The target is a DUF4440 domain-containing protein from Gammaproteobacteria.

Target sequence: MHSYNTRQNPDVVTRLLHPSFREVGRSGNRFDYEETLASLKGEANSAGLIHSQDYECIELEPYTQLLLYKSAWVDESCVISTFTQCSSIWVFTGQSWQMQYHQGTPCASFEFVSAVVG

Starting minibinder sequence: MSEEEEETLFERVRRQRRAVLRRLIQQMRERIEEGGGEGEPGEDFVKQMYAIFDITHLLDYLQMMRARDDAGDADDEEAAEEARRRRRRRRQ

Structure prediction before any mutation:
Amino acid sequence: MHSYNTRQNPDVVTRLLHPSFREVGRSGNRFDYEETLASLKGEANSAGLIHSQDYECIELEPYTQLLLYKSAWVDESCVISTFTQCSSIWVFTGQSWQMQYHQGTPCASFEFVSAVVG
Amino acid sequence: MSEEEEETLFERVRRQRRAVLRRLIQQMRERIEEGGGEGEPGEDFVKQMYAIFDITHLLDYLQMMRARDDAGDADDEEAAEEARRRRRRRRQ
């Protein structure tokens, strides 16, 4: 049970998103819980990988965390694109953590940090 | 060594993901313990953080694909948006 495949387990996604989930995408458009789930179900596979770095976890309240980080797309040819400043709000509901908000804002390119923890 | 040059960007990204996940788990565990609430079991919390990390990247992927469609093809973007609006109207 070490490999988690969230794409093939839509029930996991439905439990990790708060029912009042909202997101604002890189286009500036808003999507709600059902729109986001529908988009995830219809999304085709892609041969790239998401890179992320510079995580900050800010406690807004004892059971509410604001997560900040940067992300970028890495394609099969190792070309880096689609630089994004990201934020999400995670809420503990008494049984589990759920994402209640996610936002991605286009940003200037940044250097991949080889700040390897190790 | 040339094999060090052959470490792909994918391997570096995967290493960074694990390190970041470990820091995130530690920070969120500390917040739960400081809040004094019913603590989550350590094993279940770690497992949940793995799932949280996966969904976070899945949402980032979704936003990147949407943005690519917006930049390259406005007609396809409007059709998809209109289909979403029609589904919402039916549900009301």
């Amino acid at each position: 049970m070490h490999s988690y495949n969230t794409r093939q387990n839509p029930d996991v996604v439905t439990r990790l998103l708060h029912p009042s989930f909202r997101e604002v995408g890189r286009s500036g458009n808003r999507f709600d819980y059902e729109e986001t789930l529908a988009s995830l179900k219809g999304e085709a596979n892609s041969a790239g990988l998401i890179h992320s770095q510079d995580y900050e976890c800010i406690e807004l309240e004892p059971y509410t965390q604001l997560l900040l980080y940067k992300s970028a797309w890495v394609d099969e040819s190792c070309v880096i694109s689609t630089f994004t400043q990201c934020s999400s709000i995670w809420v503990f509901t008494g049984q589990s953590w759920q994402m209640q908000y996610h936002q991605g804002t286009p940003c200037a390119s940044f250097e991949f940090v080889s700040a390897v923890v190790g | 060594m040339s094999e060090e040059e052959e470490e792909t960007l994918f391997e570096r990204v995967r290493r960074q993901r694990r390190a970041v996940l470990r820091r995130l788990i530690q920070q969120m565990r500390e917040r739960i313990e400081e809040g004094g609430g019913e603590g989550e079991p350590g094993e279940d919390f770690v497992k949940q953080m793995y799932a949280i990390f996966d969904i976070t990247h899945l949402l980032d992927y979704l936003q990147m694909m949407r943005a690519r469609d917006d930049a390259g093809d406005a007609d396809d973007e409007e059709a998809a948006e209109e289909a979403r609006r029609r589904r919402r109207r039916r549900r009301q």

All structures and effects here come from comparing computer predictions, and none has been measured.

Step 1. What does lysine do in place of the binder's Arg88, a third-helix residue with no lasting target contact?

Result: Predicted affinity is essentially unchanged. Lysine keeps the positive charge and also stays off the target. The parent sequence, meaning the best design so far, remains the starting one.

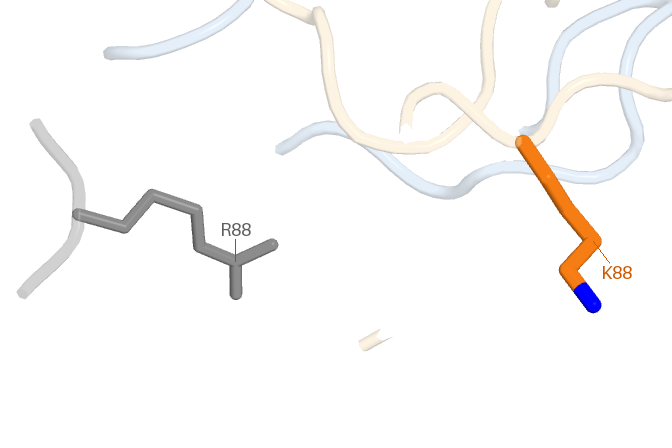
Lysine in place of Arg88, with no target residue nearby; close-ups show old side chains in gray, new ones in orange and target residues in blue. Here and below, any dashes link polar atoms that lie close in one sampled model; the description keeps to bonds found in a majority of the models.

Step 2. The binder's Arg66, just past the second helix, forms a salt bridge with target Glu23, hydrogen-bonds to Ser39 and rests on Phe31. How does tryptophan fare there?

Result: The mutation is expected to reduce affinity and is dropped. The variant cannot be placed reliably on the target, so its contacts are unknown. Losing the positive charge that pairs with Glu23 is a plausible cause.

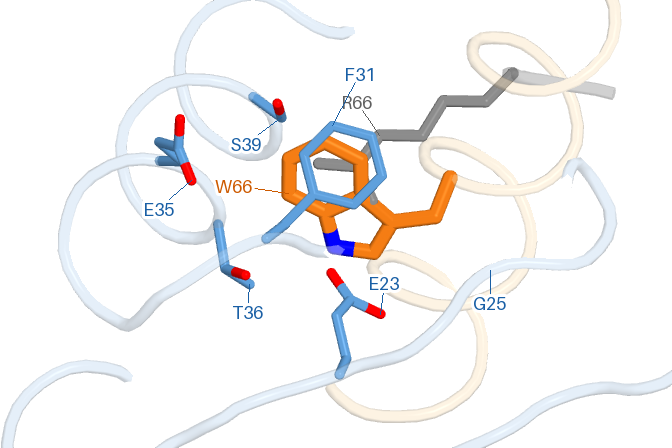
Tryptophan in place of Arg66, overlaid on the earlier pose near target Glu23, Phe31 and Ser39.

Step 3. What about asparagine in place of the binder's Leu62, which lies against target Ser39 and Leu40 from the second helix?

Result: Little change in affinity is expected, and leucine stays. Asparagine still touches Leu40 and hydrogen-bonds to Ser39, perhaps making up for the lost hydrophobic surface.

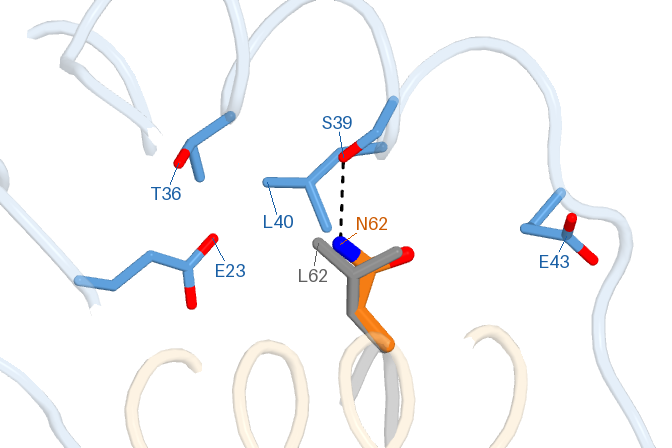
Asparagine in place of Leu62, beside target Ser39 and Leu40.

Step 4. In the binder's first helix, Val13 nestles against target Leu49, His51 and Phe112. What if it becomes asparagine?

Result: Affinity is expected to fall, so valine is retained. No dependable pose emerges, but a polar amide is probably a poor match for this largely hydrophobic patch.

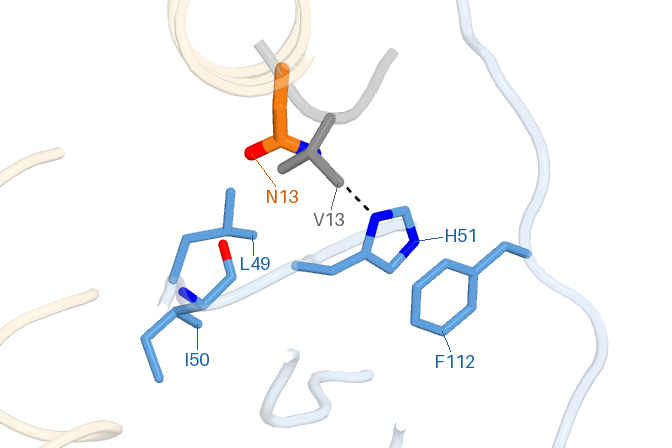
Asparagine in place of Val13, with target Leu49, His51 and Phe112.

Step 5. What follows from phenylalanine in place of the binder's Arg87, a third-helix residue that does not engage the target?

Result: Predicted affinity holds level, and the parent sequence stands. The aromatic ring finds no target partner either.

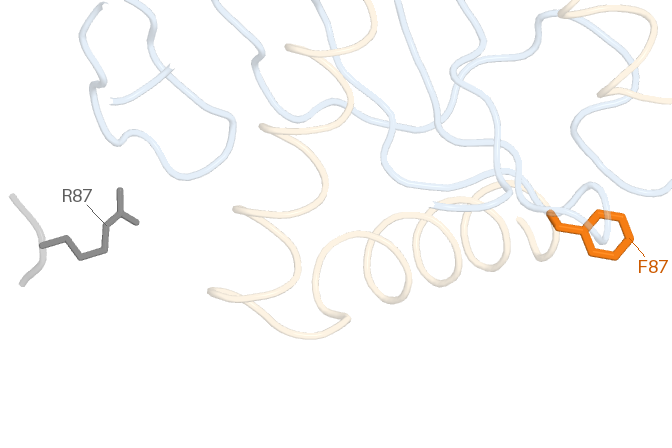
Phenylalanine in place of Arg87, with no target residue close enough to draw.

Step 6. The binder's Ala19 sits in the first helix without a stable target contact. How does tyrosine compare?

Result: No appreciable effect on affinity is expected, and alanine stays. Even this much larger side chain makes no lasting contact, suggesting that the position lies outside the binding face.

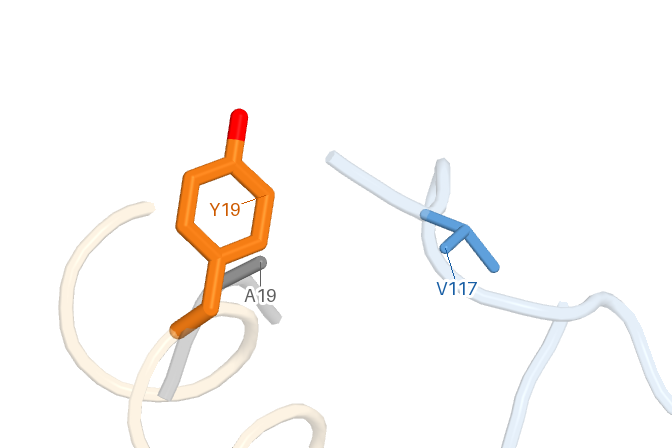
Tyrosine in place of Ala19, near target Val117.

Step 7. What does leucine do in place of the binder's Arg87, which lies clear of the target?

Result: Expected affinity is much the same, and arginine remains. Like phenylalanine, leucine makes no steady contact, so added hydrophobicity seems to have nothing to act on here.

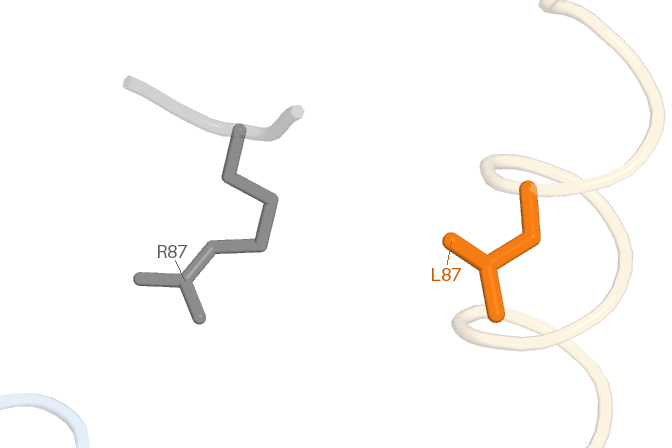
Leucine in place of Arg87, with no target residue in range.

Step 8. The binder's Arg31, late in the first helix, only grazes target Glu59 and Gln65. What happens with tyrosine?

Result: Affinity is predicted to stay about level, and the mutation is left behind. Tyrosine has no steady partner. Elsewhere, binder Pro41 meets target Tyr63 and Phe92 while binder Ile32 leaves target Trp97, shifts that may cancel out.

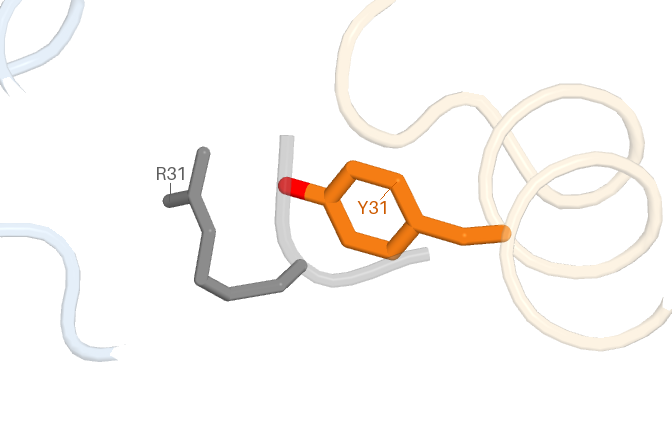
Tyrosine in place of Arg31, with no target residue near enough to show.

Step 9. How does isoleucine perform in place of the binder's Met28, which touches target Cys57 and Gln65 from the first helix?

Result: The swap is expected to be neutral for affinity, so methionine stays. Isoleucine keeps Cys57 but loses Gln65, suggesting that a shorter hydrophobic side chain suffices.

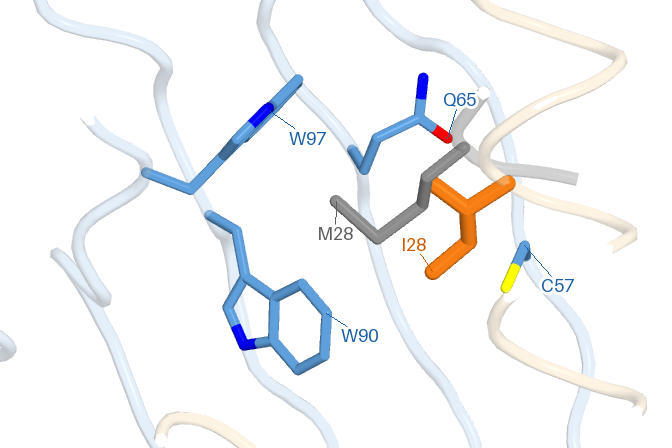
Isoleucine in place of Met28, with target Cys57, Gln65, Trp90 and Trp97.

Step 10. In the binder's second helix, Thr56 leans on target Tyr69. What comes of putting glutamine there?

Result: This mutation is expected to enhance affinity, and it enters the parent sequence. Glutamine keeps Tyr69, reaches Met99 and hydrogen-bonds to Ser88, while binder Gln63 gains a hydrogen bond to target His102. The longer side chain probably helps by bringing its amide to polar groups on the target's strands that threonine cannot reach.

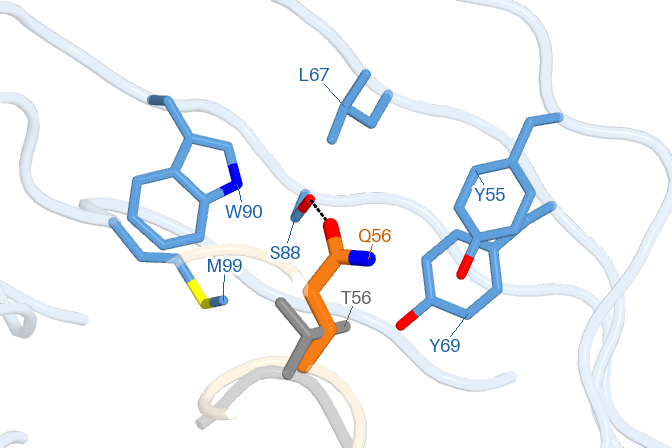
Glutamine in place of Thr56, among target Tyr69, Ser88, Trp90 and Met99.

Step 11. What is the effect of arginine in place of the binder's Leu58, a second-helix residue resting on target Leu40?

Result: A large gain in affinity is expected, and Arg58 joins Gln56 in the parent sequence. Arginine still lies along Leu40, but adds a salt bridge to target Glu43 and hydrogen bonds to Thr6 and the Leu40 backbone. Its long stem seems to replace leucine's packing while its tip satisfies polar partners, apparently outweighing the like charge of target Arg7, which it also touches.

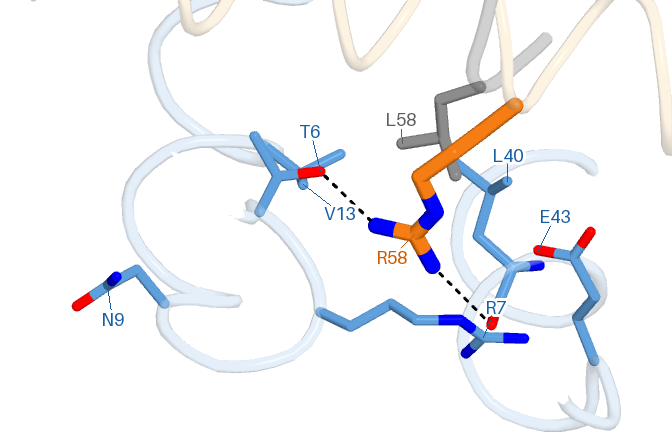
Arginine in place of Leu58, with target Thr6, Arg7, Leu40 and Glu43.

Step 12. The binder's Ala80, in the third helix, has no regular target partner. What does arginine do there?

Result: Predicted affinity hardly moves, and the parent sequence is kept. Arginine makes no steady contact, so its charge presumably has nothing to pair with on the target.

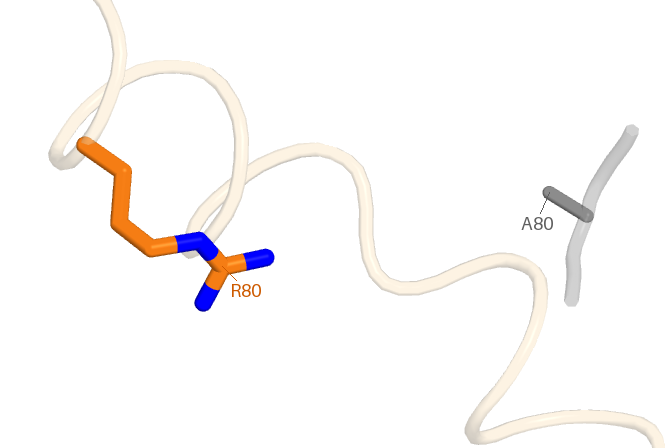
Arginine in place of Ala80, with no target residue nearby.

Step 13. What about methionine in place of the binder's Ile32, which sits against target Phe92 and Trp97 near the end of the first helix?

Result: Lower affinity is expected, so isoleucine stays. Methionine touches the same aromatic residues, and the local contacts do not explain the decline. Elsewhere, binder Met28 loses target Leu67 and binder Ala51 loses target Tyr4, which may reflect a shifted fit.

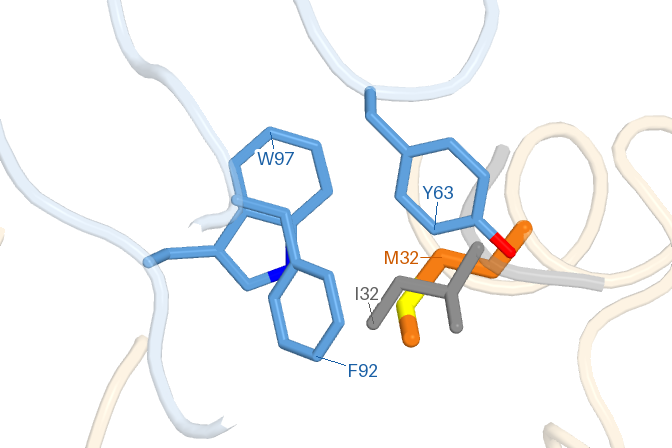
Methionine in place of Ile32, beside target Tyr63, Phe92 and Trp97.

Step 14. Early in the binder's first helix, Phe10 covers target Gly48, Leu49, Val74, Asp75, Glu76 and Cys78. How does leucine fare instead?

Result: Affinity is expected to remain similar, and phenylalanine is kept. Leucine holds only Leu49 and Val74, suggesting that these hydrophobic partners supply most of what the position contributes.

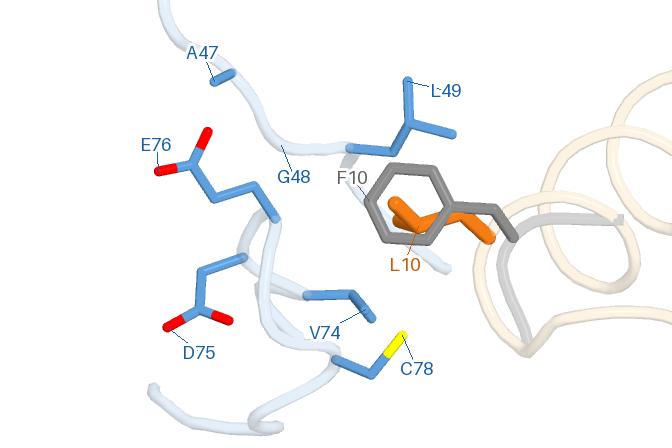
Leucine in place of Phe10, with target Leu49, Val74, Asp75 and Cys78.

Step 15. What happens with leucine in place of the binder's Ala83, a third-helix residue lacking steady target contact?

Result: No real difference in affinity is predicted, and alanine remains. Leucine does not engage the target, in line with the other mutations in this helix.

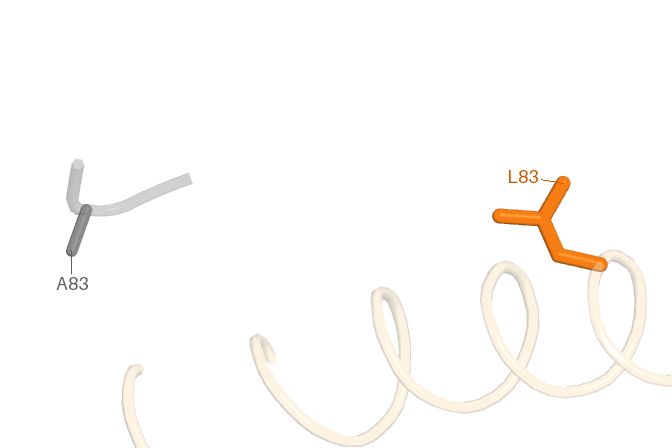
Leucine in place of Ala83, with no target residue within range.

Step 16. How does asparagine do in place of the binder's Arg66, the loop residue that meets target Glu23, Phe31 and Ser39?

Result: The mutation is expected to reduce affinity sharply and is discarded. Asparagine loses those partners and merely brushes target Ser27. Since both a bulky aromatic and a small polar replacement fare worse, the site probably needs arginine's combination of reach and positive charge.

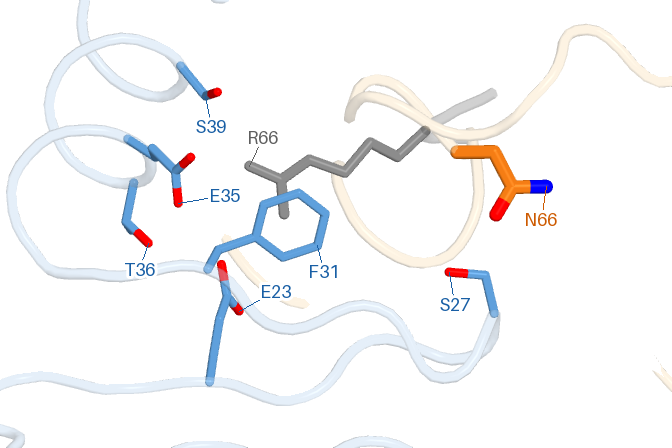
Asparagine in place of Arg66, with target Glu23, Ser27, Phe31 and Ser39.

Step 17. The binder's Ile52, in the second helix, fits against target Trp90, Trp97, Gln98 and Met99. What if it becomes glycine?

Result: A drop in affinity is expected, and isoleucine is retained. Glycine makes only faint contact with target Leu16, Trp90 and Met99. Removing the side chain likely leaves a hydrophobic hollow unfilled, and glycine may also loosen the helix.

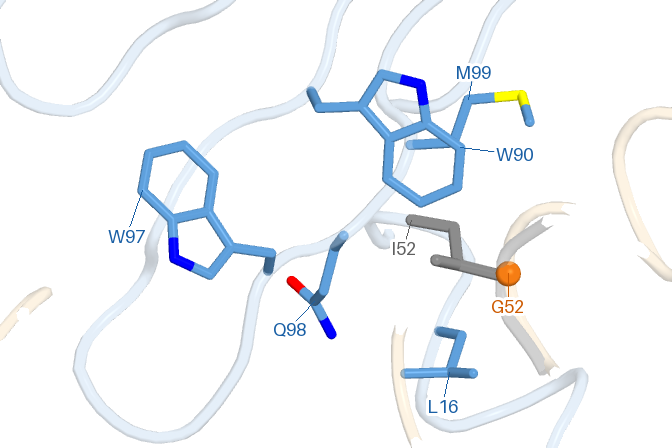
Glycine in place of Ile52, with target Leu16, Trp90, Trp97 and Met99.

The best design overall carries glutamine in place of Thr56 and arginine in place of Leu58. It has a confidently modelled interface and is predicted to bind far more strongly than the starting design.

Final sequence: MSEEEEETLFERVRRQRRAVLRRLIQQMRERIEEGGGEGEPGEDFVKQMYAIFDIQHRLDYLQMMRARDDAGDADDEEAAEEARRRRRRRRQ

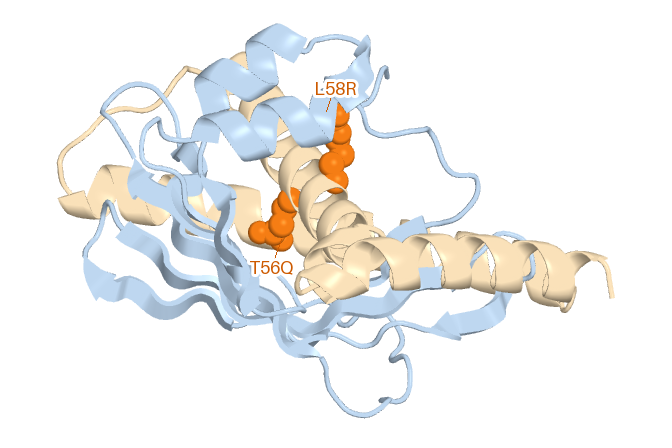
The final complex, with the target in pale blue, the binder in pale orange and the mutated Gln56 and Arg58 side chains as orange spheres.

The predictions favor a binder that meets this target with its first two helices, combining hydrophobic packing with long polar side chains. Binder position 56 does best with glutamine, which in the final model hydrogen-bonds to target Tyr55, Tyr69, Ser88 and Trp90. Arginine is favored at binder positions 58 and 66, where it reaches target Glu43 and Glu23, respectively.

The favored hydrophobic anchors are binder Val13 against target Leu49 and His51, binder Ile32 against target Phe92 and Trp97, and binder Ile52 against target Trp90, Trp97 and Met99. Binder positions 10 and 28 accept leucine and isoleucine, respectively, and position 62 tolerates asparagine. Binder Leu59, Asp60, Tyr61, Gln63 and Met64 also line the interface, though their importance is untested.

The predictions argue against removing the charge at binder position 66, making position 13 polar, stripping the side chain from position 52 or putting methionine at position 32. They offer no reward for the mutations tried away from the target, at position 19 and along the third helix.